Interviewer: How does a binder grip a helix whose surface mixes small alanines with charged side chains? That is the problem at this site on the large ribosomal subunit protein bL9 from Pseudomonas syringae pv. tomato.

The target sequence is: MQLILLEKVANLGNLGDKVNVKAGYGRNYLLPYGKATAATAANVAAFEERRAELEKLAADKKASAETRAAQLAELEVTITATAGDEGKLFGSIGTHDIADALTASGVEVAKSEVRLPNGTIRNVGEFDVAVHLHSDVEATVRVVVVAA

The starting 66-residue minibinder is: SSEIYRELLAAARQALAKLQATDDPRRAERLFKLIMRMLEAQTDPRFRAEVEELRRQLMEAMRAAQ

The two are predicted to dock like this:
Amino acid sequence: MQLILLEKVANLGNLGDKVNVKAGYGRNYLLPYGKATAATAANVAAFEERRAELEKLAADKKASAETRAAQLAELEVTITATAGDEGKLFGSIGTHDIADALTASGVEVAKSEVRLPNGTIRNVGEFDVAVHLHSDVEATVRVVVVAA
Amino acid sequence: SSEIYRELLAAARQALAKLQATDDPRRAERLFKLIMRMLEAQTDPRFRAEVEELRRQLMEAMRAAQ
């Protein structure tokens, strides 16, 4: 009995795999529980069409992230903050401040996309800040913090 | 769709123009990696032809900077 898996099945395969199983396993478990469908030419074609649509959407999301990464790589943003003597900020610059500055500069960035692994910025200076745009796409943007 | 990829091509071309003006090896490396990802992501012959032309221009820009 040839089936297409509609979900991952342990010790059998992943979503979209064509599998050949004993008829009892297919009729009494995989088919009734919606874990697979018959691997007919019509069902294979229908599944591959939906798979292609999902893959296209994922590729489009990645391409949009790559565009933002390329734009960010060419960008430098300046953030003005109140600082005391020796350049220490009275407050701090966080992810939301950096995201707002980048968005104002023309590249839309959410604060959840900005990475500050060492915490907020507390001094004037120049910082290379990572922006996570997609699971496979990261950019580095130059952030310059200056005293008001 | 085609608008998304057209925008990506435009961003890559702009990065090349800035590389030609500044001769920064970090820009060359970033653009080369972007080009390779673009070729990996899309099989459309028209898109691939434009990206291969961009790759050729990158290689010429890197040679001219020596």
């Amino acid at each position: 009995m040839q089936l297409i898996l509609l979900e991952k099945v342990a010790n059998l395969g992943n979503l979209g795999d064509k599998v050949n199983v004993k008829a009892g396993y297919g009729r009494n478990y995989l088919l009734p529980y919606g874990k697979a469908t018959a691997a007919t030419a019509a069902n294979v074609a229908a599944f591959e069409e939906r798979r292609a649509e999902l893959e296209k959407l994922a590729a489009d999301k990645k391409a949009s992230a790559e565009t933002r990464a390329a734009q960010l790589a060419e960008l430098e943003v300046t953030i003005t903050a109140t600082a005391g003597d020796e350049g220490k900020l009275f407050g701090s610059i966080g992810t939301h401040d950096i995201a707002d500055a980048l968005t104002a500069s023309g590249v839309e960035v959410a604060k959840s996309e900005v990475r500050l692994p060492n915490g907020t910025i507390r001094n004037v200076g120049e910082f290379d800040v990572a922006v996570h745009l997609h699971s496979d796409v990261e950019a580095t943007v130059r952030v310059v913090v200056v005293a008001a | 769709s085609s608008e998304i990829y057209r925008e990506l091509l435009a961003a890559a071309r702009q990065a090349l123009a800035k590389l030609q003006a500044t001769d920064d090896p970090r820009r060359a490396e970033r653009l080369f990696k972007l080009i390779m990802r673009m070729l990996e992501a899309q099989t459309d012959p028209r898109f691939r032809a434009e990206v291969e032309e961009l790759r050729r221009q990158l290689m010429e820009a890197m040679r001219a900077a020596q």

Designer: Alanines offer small nonpolar patches, while charged groups need water or polar partners. The binder starts with two helices against this surface, spanning target Ala59 to Glu74. All structures and effects here come from a structure prediction model, and real binding may differ.

Interviewer: The first step gives the binder threonine in place of Ile4 and valine in place of Tyr5. What happens?

Designer: The predicted effect is negative. Both original residues rest against target Ala63, with Ile4 also touching Asp60 and Tyr5 hydrogen-bonding to the Ala59 backbone. The smaller replacements may cover less surface, but their placement is uncertain.

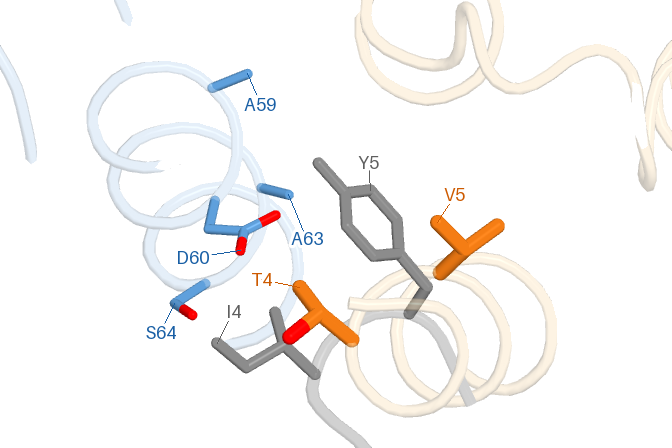
Threonine in place of Ile4 and valine in place of Tyr5 near target Ala59, Asp60 and Ala63, with old side chains gray, new ones orange and target residues blue. Each close-up shows one of several predicted models, with close polar atoms joined by dashes; the text counts only contacts that most of the models share.

Interviewer: What about aspartate in place of Glu7 and histidine in place of Leu8?

Designer: Predicted affinity falls sharply, and no reliable pose emerges. Glu7 only grazes target Thr67, whereas Leu8 nestles among Ala63, Glu66 and Thr67, making its loss the likelier cause.

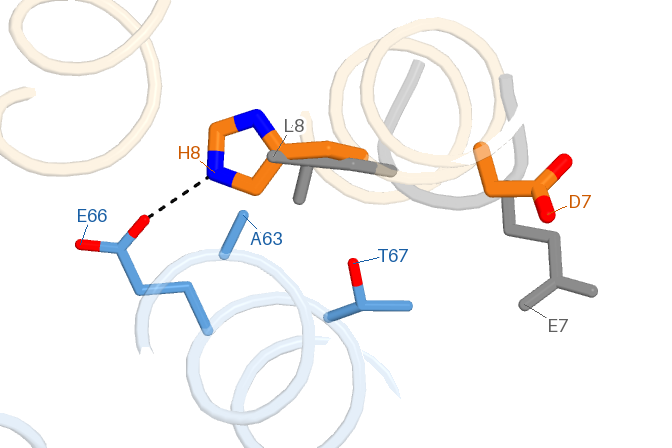
Aspartate in place of Glu7 and histidine in place of Leu8, near target Ala63, Glu66 and Thr67.

Interviewer: And serine in place of Leu8, alone?

Designer: It is predicted to be strongly deleterious, leaving the docking uncertain. Serine could still make Leu8's backbone hydrogen bond to target Thr67, so the missing nonpolar bulk probably matters.

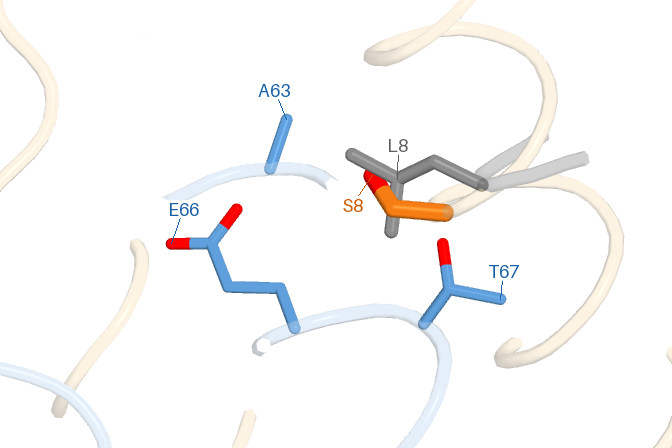
Serine in place of Leu8, near target Ala63, Glu66 and Thr67.

Interviewer: On the binder's second helix, what does isoleucine in place of Arg30 do?

Designer: It comes out far behind in the prediction, with no dependable pose. Arg30 lies against target Ala73 and forms a salt bridge with Glu74, a charge pairing isoleucine cannot supply.

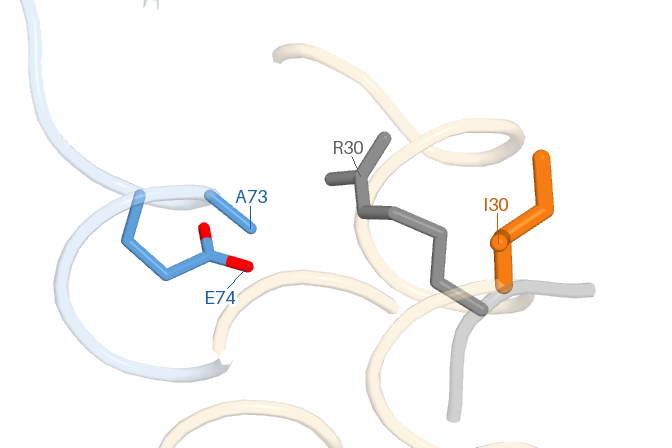
Isoleucine in place of Arg30, overlaid on the earlier pose near target Ala73 and Glu74.

Interviewer: How about lysine in place of Ile4?

Designer: That is predicted to weaken binding greatly. Lysine might seem a partner for target Asp60, but isoleucine's branched hydrocarbon may cover Asp60 and Ala63 better. Without a trustworthy pose, that remains an inference.

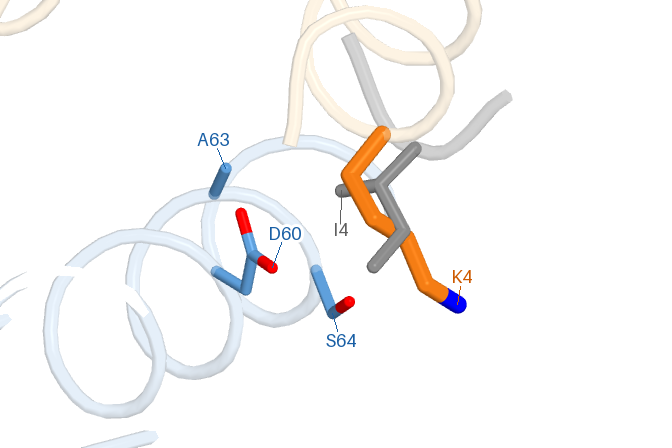
Lysine in place of Ile4, near target Asp60, Ala63 and Ser64.

Interviewer: And methionine in place of Leu34?

Designer: Predicted affinity rises sharply, and this becomes the working design. Leucine touches target Glu66, while methionine meets Ala70 and Ala73, perhaps because its longer, flexible chain can reach their methyl groups. Binder Tyr5 also gains contacts with target Asp60, and binder Arg27 with Glu74.

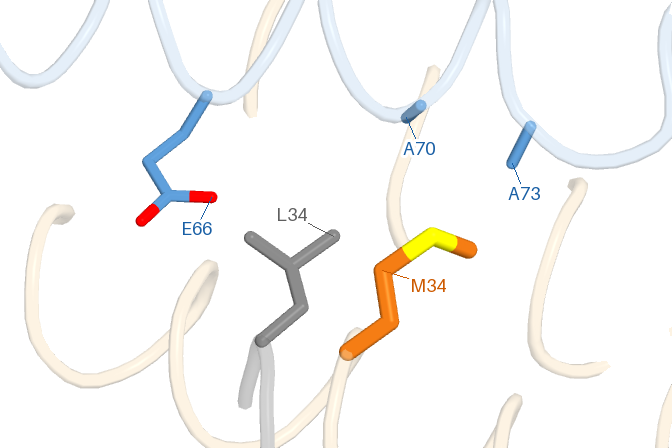
Methionine in place of Leu34, near target Glu66, Ala70 and Ala73.

Interviewer: What follows from histidine in place of Tyr5 and glutamate in place of Met34?

Designer: The predicted effect is strongly negative, and the docking is unresolved. Tyr5's hydrogen bonds to target Ala59 and Asp60 are at stake, and glutamate brings charge to the alanines that Met34 covers. Either could contribute.

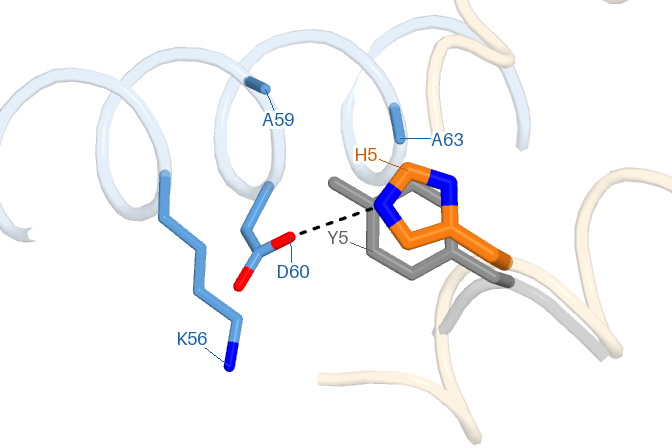
Histidine in place of Tyr5, near target Lys56, Ala59, Asp60 and Ala63.

Interviewer: And valine in place of Met34 with histidine in place of Met38?

Designer: The pair comes out far behind in the prediction, without a clear pose. Both methionines contact target Ala70, which short valine and polar histidine plausibly cover poorly.

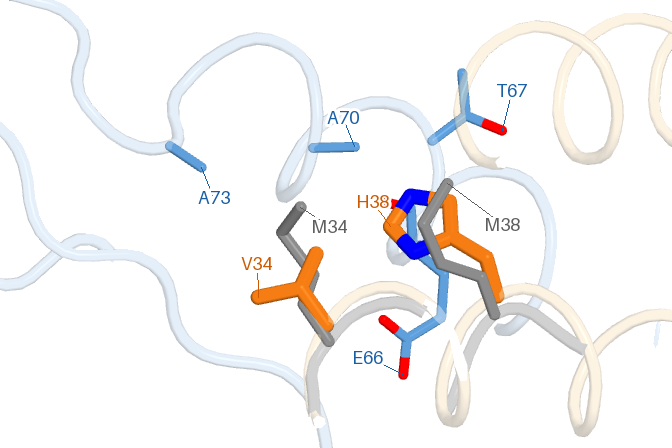
Valine in place of Met34 and histidine in place of Met38, overlaid on the earlier pose near target Glu66, Ala70 and Ala73.

Interviewer: What about methionine in place of Tyr5 and leucine in place of Gln42?

Designer: Together they are predicted to strengthen binding, and both join the working design. Met5 trades tyrosine's hydrogen bonds for nonpolar contact with target Ala59 and Ala63. Position 42, in a binder loop, has no lasting target contact before or after, but neither mutation can take sole credit.

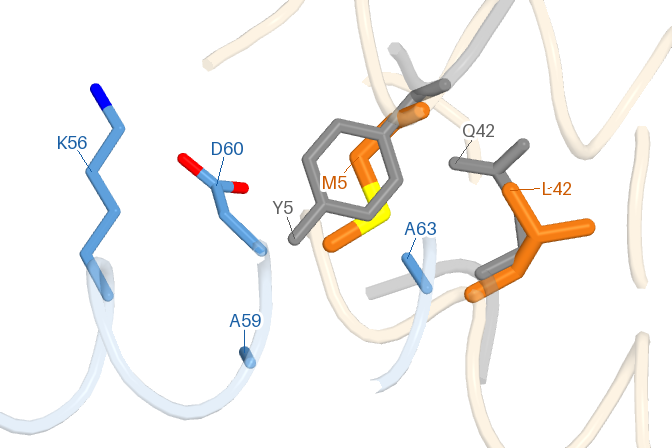
Methionine in place of Tyr5 and leucine in place of Gln42, with target Ala59, Asp60 and Ala63.

Interviewer: And proline in place of Glu3?

Designer: It is predicted to be neutral, so the working design stays. Neither residue engages the target, though binder Glu7 gains contact with target Thr67. Proline is often tolerated in a helix's first turn, which may apply here.

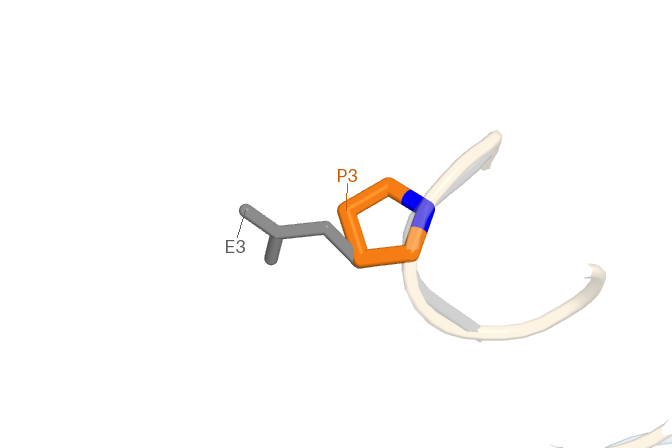
Proline in place of Glu3, with no target residue close enough to show.

Interviewer: What about isoleucine in place of Ala11 and lysine in place of Arg27?

Designer: Predicted affinity falls steeply. Ile11 presses against target Thr67, which alanine only brushes, but Lys27 loses the salt bridge to Glu74, and binder Met34 leaves Ala73. The added bulk may shift the binder, though the two effects cannot be separated.

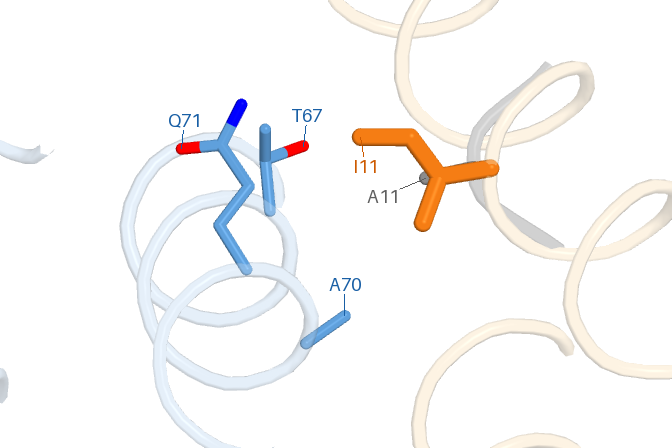
Isoleucine in place of Ala11, near target Thr67, Ala70 and Gln71.

Interviewer: And alanine in place of Ile4 with leucine in place of Met38?

Designer: That is predicted to be deleterious. Ala4 keeps target Asp60 but loses Ala63, while Leu38 keeps Ala70 and adds Glu66. Binder Arg27 and Met34 also lose packing against Glu74 and Ala73, respectively, so the losses seem to outweigh the gain.

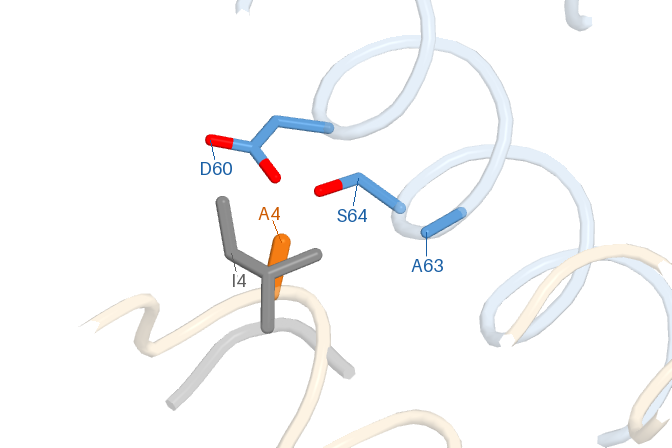
Alanine in place of Ile4, near target Asp60, Ala63 and Ser64.

Interviewer: How does histidine in place of Arg27 fare?

Designer: It comes out about level in the prediction and is not kept. A hydrogen bond to target Glu74 replaces the salt bridge, and binder Lys18 gains contact there, perhaps compensating. Met34 loses target Ala73 here too, so that loss need not be costly.

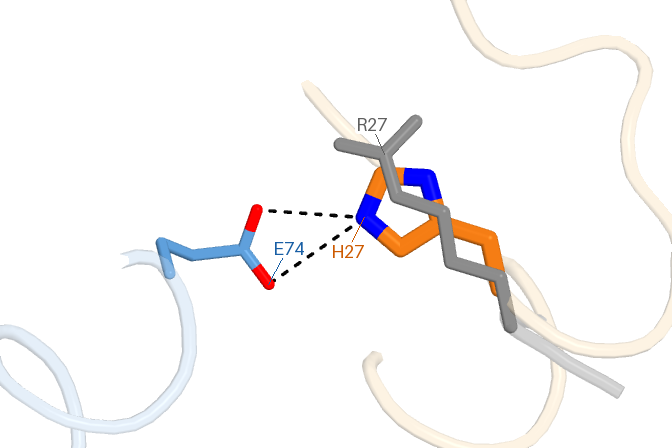
Histidine in place of Arg27, near target Glu74.

Interviewer: And histidine in place of Met5?

Designer: Predicted affinity hardly moves, and Met5 stays. Histidine keeps target Ala63 and exchanges the Ala59 contact for a hydrogen bond to Asp60. This tolerance points to Glu34 as the likelier problem in the earlier step that paired it with His5.

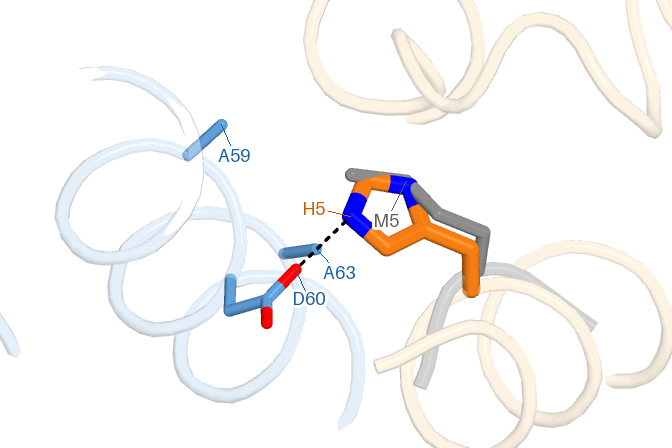
Histidine in place of Met5, near target Ala59, Asp60 and Ala63.

Interviewer: What about phenylalanine in place of Met5 and glutamate in place of Met34?

Designer: They are predicted to weaken binding greatly, with no reliable placement. Both methionines cover target alanines. Charge beside Ala70 and Ala73 is again suspect, although phenylalanine may contribute.

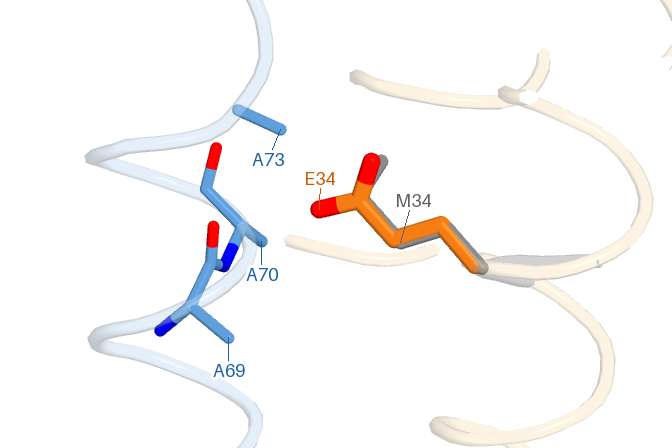
Glutamate in place of Met34, overlaid on the earlier pose near target Ala69, Ala70 and Ala73.

Interviewer: And tyrosine in place of Leu8?

Designer: The predicted effect is strongly negative, and the pose is uncertain. Taken with serine and histidine, this suggests that the space among target Ala63, Glu66 and Thr67 suits a medium-sized aliphatic side chain.

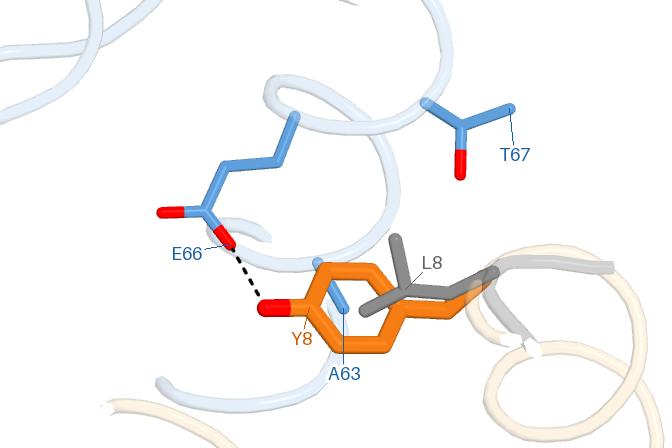
Tyrosine in place of Leu8, near target Ala63, Glu66 and Thr67.

Interviewer: Which design leads overall?

Designer: The one carrying Met5, Met34 and Leu42, which comes out far ahead of the start in the prediction and has a confidently modelled interface.

Its sequence is: SSEIMRELLAAARQALAKLQATDDPRRAERLFKMIMRMLEALTDPRFRAEVEELRRQLMEAMRAAQ

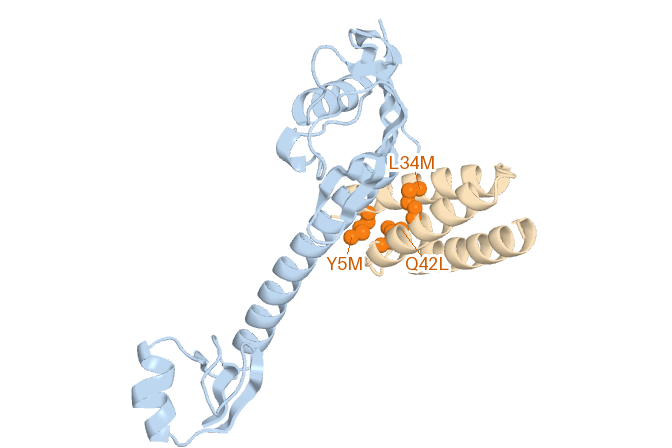
The final complex, with the target pale blue, the binder pale orange and the side chains that differ from the start as orange spheres.

Interviewer: So what does this target want from a binder?

Designer: The predictions favor nonpolar side chains over its alanines, with polar partners for its acidic residues. On the binder's first helix, that means Ile4 and Leu8 around target Ala63, while position 5 accepts methionine or histidine. On the second, Met34 across target Ala70 and Ala73 is the clearest single gain, with Met38 also on Ala70.

Binder Arg37 pairs with target Glu66, and position 27 meets Glu74 about equally well with arginine or histidine. Arg30 is favored over isoleucine in the starting design, though it is not among the final contacts. The predictions argue against small, polar or aromatic replacements for Leu8 and against lysine at position 4. Less firmly, because those mutations come in pairs, they disfavor shrinking Ile4 and putting a short or acidic side chain at position 34.